# Antibody Fv variants against a Streptomyces XRE family regulator

The target was an XRE family transcriptional regulator from unclassified Streptomyces, possibly a single domain of it.

Target sequence: MSTQRETTAEDRAHRDTAELGIPEIARFLQEQFSQRTVAYVAGIEDAKQVGRWCRGQNNPRFDSEFRLRTAFQVFRYIEECENRHVARAWMMGMNPQLEDSSPLQAIADDHFKEVMAAARSYRQGDL

Starting Fv, with heavy chain (HC) and light chain (LC) each numbered sequentially: VH: EVQLVQSGAEVKKPGASVKVSCKASGFSSRTQAYHWVRQRPGQGLEWIGWINELFGFPMFDPKFQGKARITVDASISTAYLELSRLRSDDTAVYYCSRKVAKYWGQGTLVTVSS VL: AVVMTQTPLSLPVTLGQPASISCKSSQSRLHSSGKPYYNWFQQRPGQSPKRLIYLLSKRSSGVPDRFSGSGSGTDFTLKISRVEAEDLGVYYCWQINFLLVTFGQGTKLEIK

Here is the predicted structure of the unmutated complex.
Amino acid sequence: MSTQRETTAEDRAHRDTAELGIPEIARFLQEQFSQRTVAYVAGIEDAKQVGRWCRGQNNPRFDSEFRLRTAFQVFRYIEECENRHVARAWMMGMNPQLEDSSPLQAIADDHFKEVMAAARSYRQGDL
Amino acid sequence: EVQLVQSGAEVKKPGASVKVSCKASGFSSRTQAYHWVRQRPGQGLEWIGWINELFGFPMFDPKFQGKARITVDASISTAYLELSRLRSDDTAVYYCSRKVAKYWGQGTLVTVSS
Amino acid sequence: AVVMTQTPLSLPVTLGQPASISCKSSQSRLHSSGKPYYNWFQQRPGQSPKRLIYLLSKRSSGVPDRFSGSGSGTDFTLKISRVEAEDLGVYYCWQINFLLVTFGQGTKLEIK
């Protein structure tokens, strides 16, 4: 597998994320993981707020939005080379490159560089 | 101090069930996984499965699916392995492990004999 | 299912000499592009396993630098540059993917 294929896939995941509003992203993530998990990733205590985002009733703060968009982008990046079930499992699974934490936890902790590196390693086989 | 302390040895008859505990202390909130491994007498290590503490859903090696159950009680930082329909070849030392197998419990001997 | 094959299963050594243990994965790809992570463990008699190497080549804290790990594709190797008496025991390789963990059968390192 070539770096060119990974770069193209990463560009597609980024574009797909940029083309969606936060209500669509929040609904997708809630469907894959749960309202409580989306709240956790976003760094908020009130899970009902996720429902408000899903209905377009308000917008998350910048840091919450960035976490949600990162989670969506990473999900799509893995899904493209696998399938939705594998992507969901990968996002919740224990990742040795992330010190036995999950990609979702790493995103919640703002370790964006590390989670992107783990996703690239998964697709390309590099560490 | 980081520790994994397991429950004591068990003696069981075939057909019974056993529940082994693994109490964790000193781990950061980032350490989410508990892993269970067994070692039958004179044999190598066998992976049973793992559970993500945050999500609470275990994953198993196929040969333990339906035989093993893994749960976690986050309020007391304790994971459990339950084995059902025990047979003599389930006699083994059972280990818990965390942080990409950096830390291991002391092991729990489960003996299954009539 | 993935099978991890260690060679040799028994490795007699002379103290002070190098030792090398190979592990091969039968690898059917679990996903289209990723590769598994590889670990090495040591188990002395009556003790819990001890992690030596993780992420293919990184030494765990407290592991002497005479231990090194390497590999590519489905083949990887643990090397001990100079065997000491405390190194005797059984060594296991481990393949981890995000869903599954598989151990090799073990290699017993023993005195000639």

All structures and binding effects described here were computed, and only experiments could confirm them.

## Around target D126 and M94

Variant 1 combined HC K99G with LC S33R+P36N. HC K99, in CDR-H3, had made a backbone hydrogen bond to target D100. In CDR-L1, LC S33 had grazed target Y122, and LC P36 had no consistent partner. The variant was superior by the score and became the incumbent. LC N36 hydrogen-bonded to target D126 through both backbone and side chain, LC R33 lay against target C81, and HC G99 only brushed target D100. Proline has no backbone NH to donate, so asparagine plausibly suited the acidic partner better, although the three substitutions were not separated.

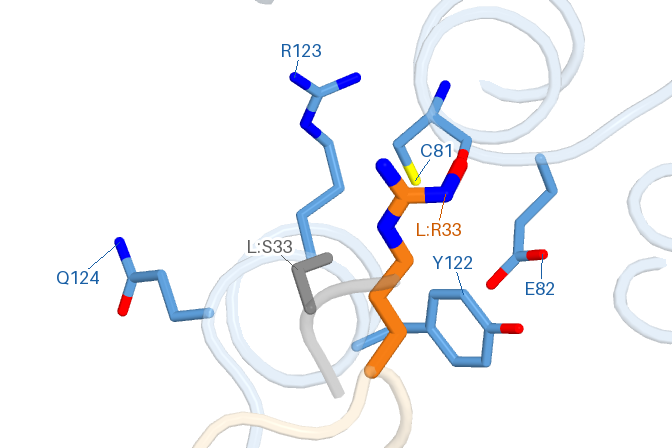
LC S33R near target C81, Y122 and R123, with the old side chain gray, the new one orange and target residues blue. In every panel, a dashed line is a polar contact in that particular model; the text follows the consensus of the predictions, so the two can differ.

Variant 2 introduced HC A33I in CDR-H1 and LC L55T in CDR-L2, where the old residues had rested on target M94 and P96, respectively. The pair was expected to help and was carried forward. HC I33 reached target D100 as well as M94, while LC T55 kept only a light touch on target P96. HC F57 also gained contacts with target A89 and G93. Fuller packing around the methionine may have outweighed the loosening at the proline.

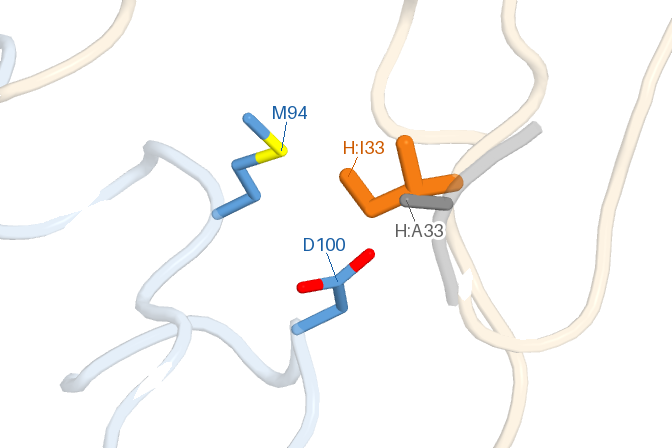
HC A33I beside target M94 and D100.

## CDR-H2 and the target surface around M92

Variant 3 carried HC L54M+F55H. HC L54 had leaned on target Y40, and HC F55 had nestled among target T37, Y40, M92 and L104. By the score, this variant was far inferior to the incumbent. HC M54 still met target Y40, but HC H55 retained only target T37 and M92, and several neighboring contacts disappeared. The smaller, more polar ring was probably a poor match for this largely hydrophobic patch, though a cost from the methionine could not be excluded.

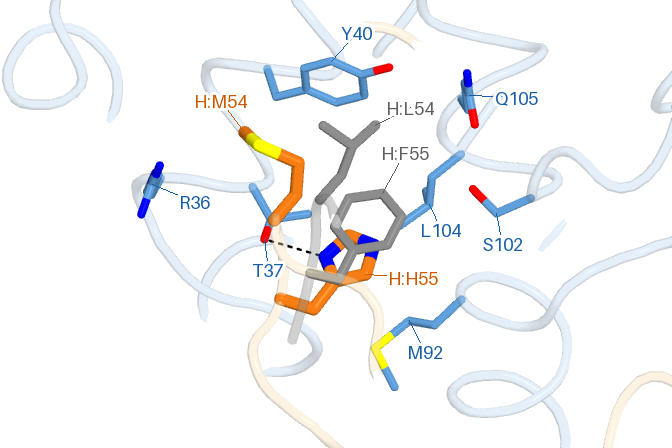
HC L54M+F55H with target T37, Y40, M92 and L104.

In variant 4, HC W50H+N52I replaced a tryptophan that covered target G93 and M94 and an asparagine hydrogen-bonded to the backbone of target M92. These substitutions were expected to hurt greatly. The complex could not be modelled reliably, so no new contacts could be assigned. Histidine offers less surface than tryptophan and an isoleucine side chain cannot hydrogen-bond, and either loss might have mattered.

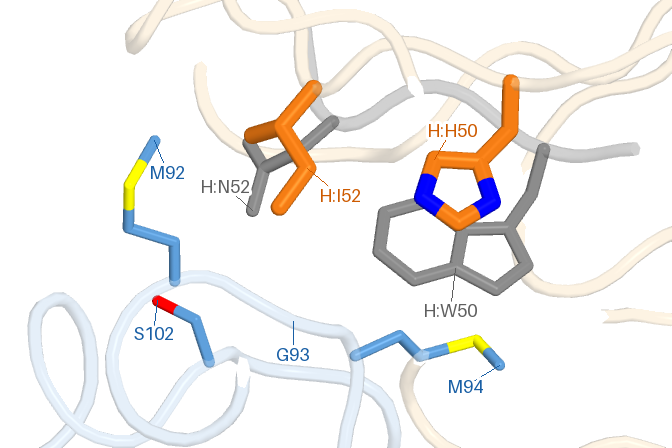
HC W50H+N52I near target M92, G93 and M94.

## The light-chain loops and HC F55

LC G34S+L99W made up variant 5. LC G34, in CDR-L1, had shared a backbone-to-backbone hydrogen bond with target Y122, and LC L99, in CDR-L3, had sat against target A89 and G93. The result was far inferior by the score, and its binding orientation was uncertain. Both substitutions added bulk where the chains approached closely, which suggested crowding without showing where.

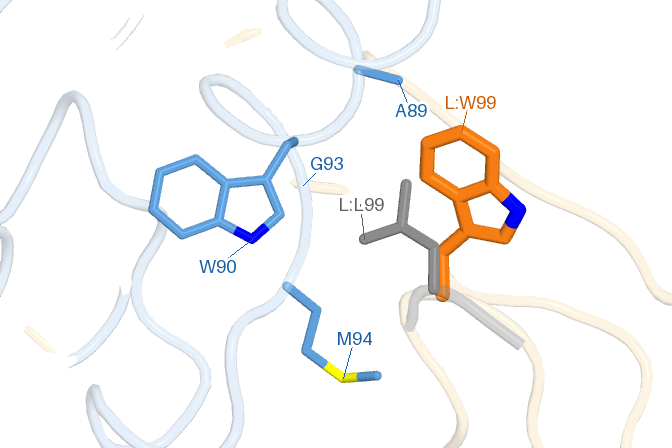
LC L99W near target A89, W90, G93 and M94.

Variant 6 joined HC F55S to LC R33K+K35H. HC F55 had occupied its hydrophobic patch, and LC K35 had touched target G125 and D126. In the incumbent, LC R33 contacted target C81, Y122 and R123, hydrogen-bonded to the R123 backbone and formed a salt bridge with target E6. The combination was expected to hurt severely, and again no dependable arrangement emerged. Removing the phenyl ring was a plausible cause, consistent with variant 3, but lysine also lacks the broad hydrogen-bonding group of arginine.

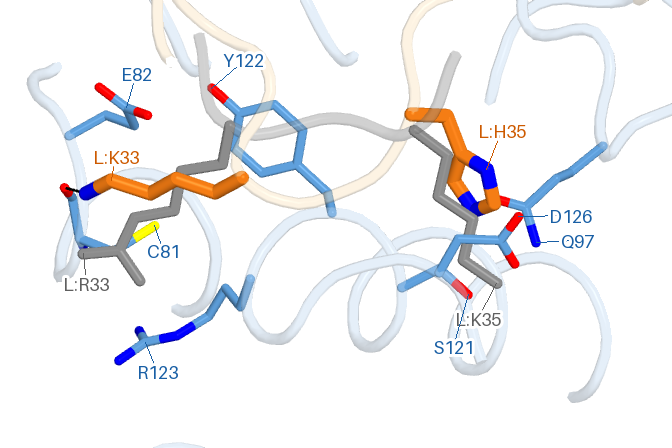
LC R33K+K35H near target C81, Y122, R123 and D126.

## The periphery of the interface

Variant 7 made the substitutions HC T31V+P58A, in CDR-H1 and CDR-H2, at positions with no lasting target contact. It proved superior by the score and replaced the incumbent. Neither new residue engaged the target, while the packing of HC Q32 against target Q105 and of LC K35 against target G125 lapsed. The contacts did not explain the gain, which may have arisen from loop shape.

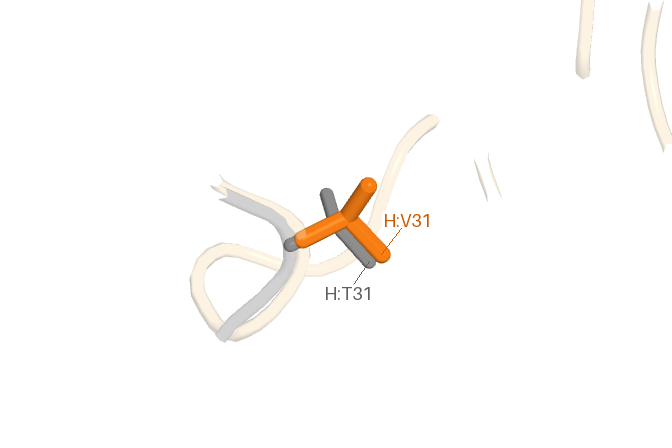
HC T31V, with no target residue close enough to be drawn.

Variant 8 changed only LC N97H, at a CDR-L3 position that likewise stood clear of the target. The substitution was expected to help and was retained. The histidine found no partner on the target either. An indirect effect on the neighboring LC I96, F98 and L99 was conceivable, but the contacts gave no evidence for it.

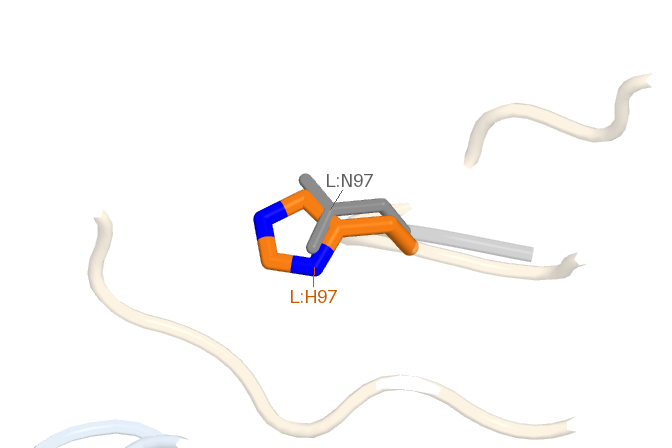
LC N97H, with no target residue near enough to be shown.

## CDR-L1 and its partners

Variant 9 tested LC G34S alone, at the glycine whose backbone paired with that of target Y122. It was far inferior to the incumbent by the score. Serine touched the tyrosine, but the backbone bond vanished, as did both hydrogen bonds from LC N36 to target D126. A new salt bridge between LC R29 and target D126 did not compensate. Glycine probably permitted a backbone shape or close approach that even a small side chain disturbed, and this substitution could have sufficed to explain variant 5.

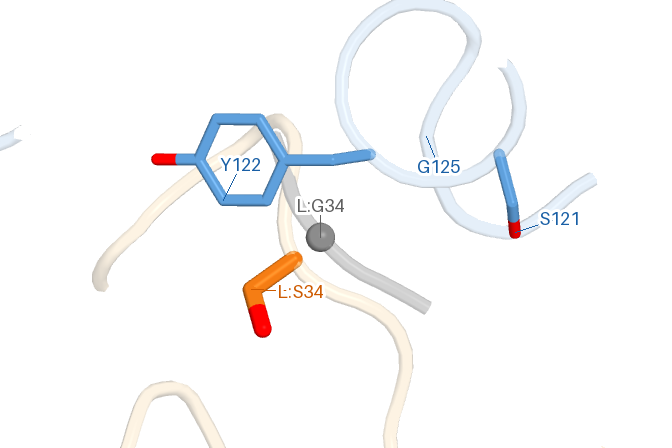
LC G34S beside target S121, Y122 and G125.

Variant 10 paired HC N52V with LC Y37M. HC N52 had bonded to the backbone of target M92, while LC Y37 had lain against target P96 and Q97 and hydrogen-bonded to the latter. The pair was expected to hurt considerably. HC V52 merely touched target G93, and LC M37 kept only target P96. Each substitution exchanged a hydrogen-bonding side chain for a nonpolar one, which likely left polar target groups without partners. Their separate costs were unknown.

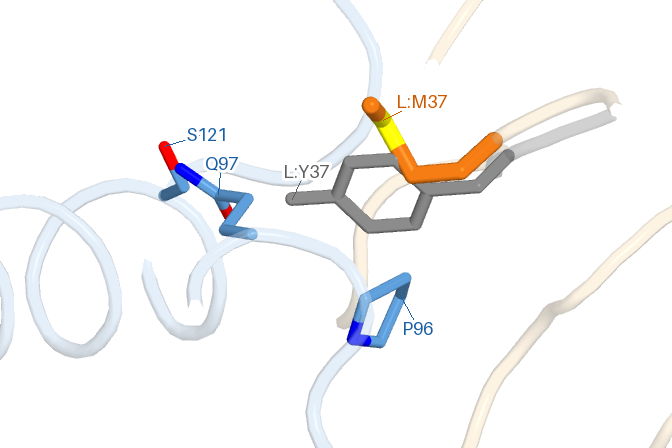
LC Y37M near target P96, Q97 and S121.

Variant 11 comprised LC S32N+G34Y+L99F. LC S32 had skimmed target G125, LC G34 had held the backbone of target Y122, and LC L99 had contacted target A89 and G93. The score placed it as far inferior. LC N32 made no persistent contact, LC Y34 packed and hydrogen-bonded with target Y122, and LC F99 met target A89 and W90. The backbone pairing was nevertheless gone, along with the backbone bond from LC N36 to target D126, so CDR-L1 had probably been displaced much as in variant 9.

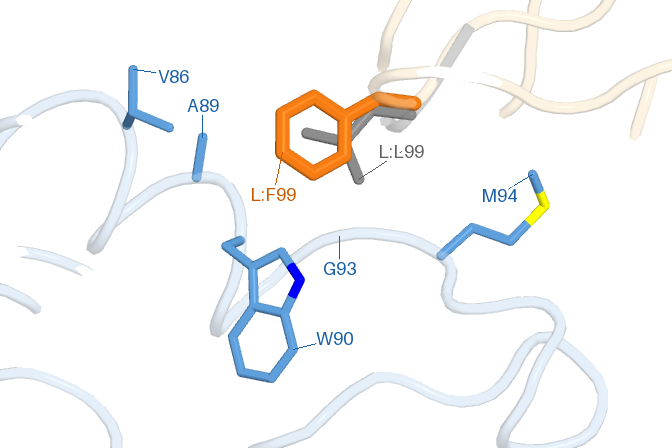
LC L99F with target A89, W90, G93 and M94.

## CDR-L3 and the flanking loops

Variant 12, LC V101I, enlarged a CDR-L3 residue that had been just within reach of target M94. It was level with the incumbent by the score and was not adopted. Isoleucine made fuller contact with the methionine, but one extra methylene group apparently added little.

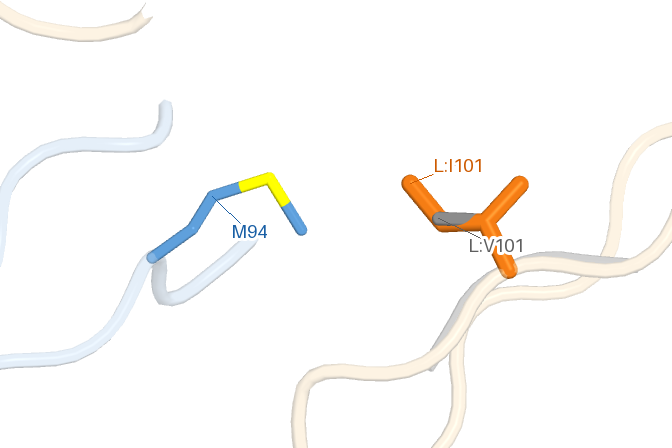
LC V101I beside target M94.

In variant 13, HC L54P replaced the leucine lying against target Y40. This was expected neither to help nor to hurt, and the incumbent stayed. Proline gave up that contact, while LC K35 gained contacts with target S121 and G125. The leucine therefore seemed dispensable, which pointed toward HC F55H as the likelier liability in variant 3.

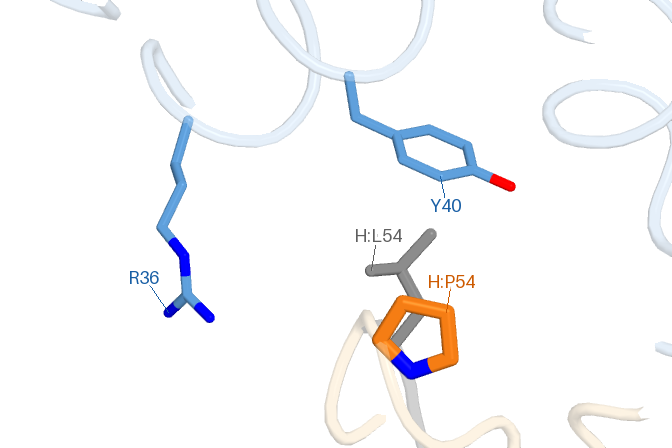
HC L54P near target R36 and Y40.

Variant 14 brought together HC L54F and LC G34H+L99M. The old residues had engaged target Y40, the target Y122 backbone, and target A89 and G93, respectively. The set was expected to hurt substantially. HC F54 added packing and a backbone hydrogen bond with target R36, LC H34 hydrogen-bonded to target E82 and Y122, and LC M99 added target W90. However, the backbone pairing at LC position 34 was lost, as were the bonds from HC N52 and LC R33 to the target backbone. Removal of the glycine was again the leading suspect, and the new contacts did not make up the deficit.

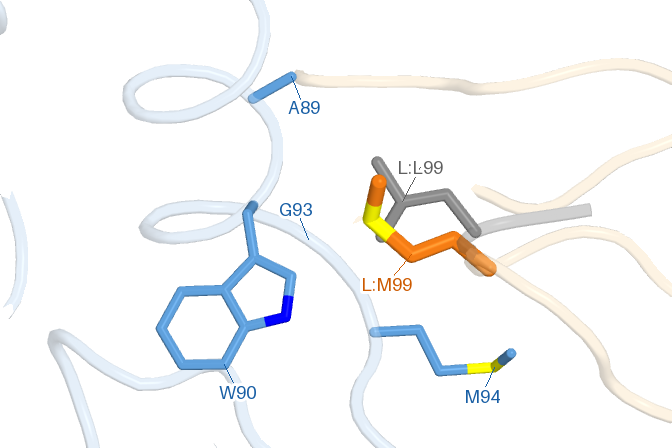
LC L99M with target A89, W90, G93 and M94.

Variant 15 was LC N36R, at the asparagine that held target D126 through backbone and side-chain hydrogen bonds. By the score it was far inferior. Despite its complementary charge, arginine formed no stable target contact, and LC R33 slipped away from target C81 and Y122. The site appeared to need a short polar residue in a particular geometry more than a positive charge.

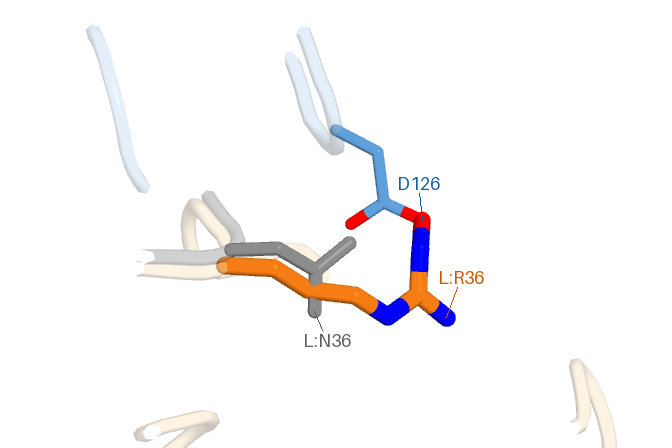
LC N36R near target D126.

Variant 16 altered LC L99 without changing LC G34, the single substitution L99Y replacing the leucine against target A89 and G93. It was expected to hurt. Tyrosine did not settle on the target, and HC F57 lost its contact with target G93. A rigid, hydroxyl-bearing ring probably fitted these small residues less well than leucine did.

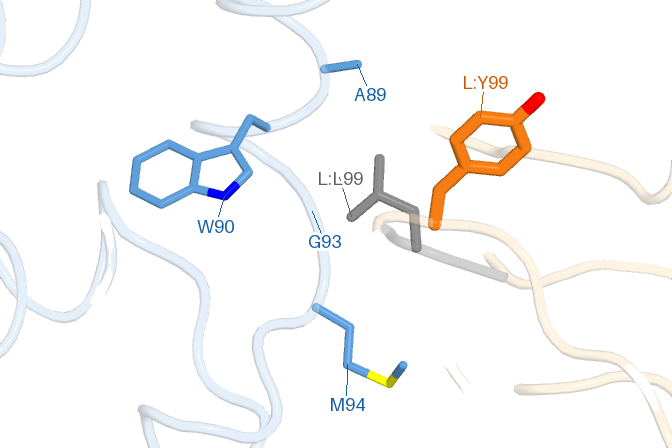
LC L99Y near target A89, W90, G93 and M94.

Variant 17 combined HC I33P with LC N36P, the latter restoring the starting residue. HC I33 had spanned target M94 and D100, and LC N36 had bonded to target D126. The variant was inferior by the score. HC P33 kept only target M94, LC P36 was disengaged, and LC R33 lost target C81 and its bond to the R123 backbone. Heavy-chain contacts with target Q105 rearranged. Loss of the D126 bonds was a likely contributor, as in variant 15, though the two prolines were not tested separately.

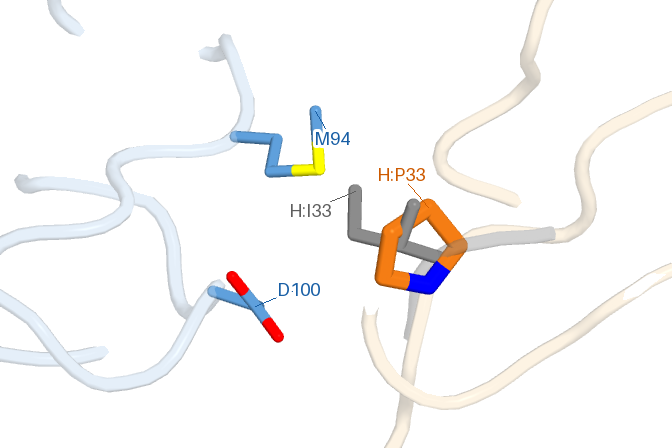
HC I33P beside target M94 and D100.

## The final design and the target's preferences

The best design overall was variant 8, which carried HC T31V+A33I+P58A+K99G and LC S33R+P36N+L55T+N97H. It was far superior to the starting Fv by the score, and its interface was predicted with confidence.

Final sequence: VH: EVQLVQSGAEVKKPGASVKVSCKASGFSSRVQIYHWVRQRPGQGLEWIGWINELFGFAMFDPKFQGKARITVDASISTAYLELSRLRSDDTAVYYCSRGVAKYWGQGTLVTVSS VL: AVVMTQTPLSLPVTLGQPASISCKSSQSRLHSRGKNYYNWFQQRPGQSPKRLIYTLSKRSSGVPDRFSGSGSGTDFTLKISRVEAEDLGVYYCWQIHFLLVTFGQGTKLEIK

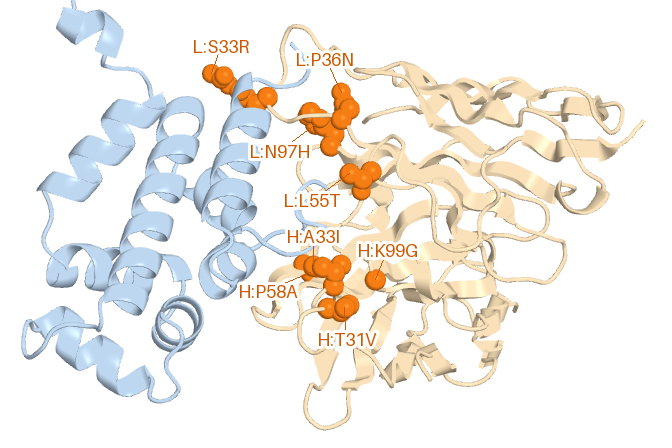
The whole final complex, with the target pale blue, the binder pale orange and side chains that differ from the start as orange spheres.

The predictions favored hydrophobic coverage of the target surface from V86 to P96 and of the adjoining T37 and L104. Aromatic residues supplied much of it at HC W50, F55 and F57 and LC F98, together with aliphatic residues at HC I33 and LC I96 and L99. Of these, HC F57 and LC I96 and F98 were never varied.

The favored polar contacts were closely placed hydrogen bonds. Single substitutions most clearly supported glycine at LC 34, against the target Y122 backbone, and asparagine at LC 36, against target D126. Combined substitutions suggested keeping HC N52 for the target M92 backbone, LC Y37 for target Q97, and LC R33 beside target C81 and R123. HC 54 and LC 101 each tolerated an alternative, while the noncontacting LC 97 favored histidine over asparagine.

The predictions argued against a side chain at LC 34, arginine or proline at LC 36, and tyrosine at LC 99. Less directly, they disfavored smaller polar residues at HC 50 and 55 and nonpolar ones at HC 52 and LC 37. Extra contacts were not expected to help when they came at the expense of the backbone hydrogen bonds in CDR-L1.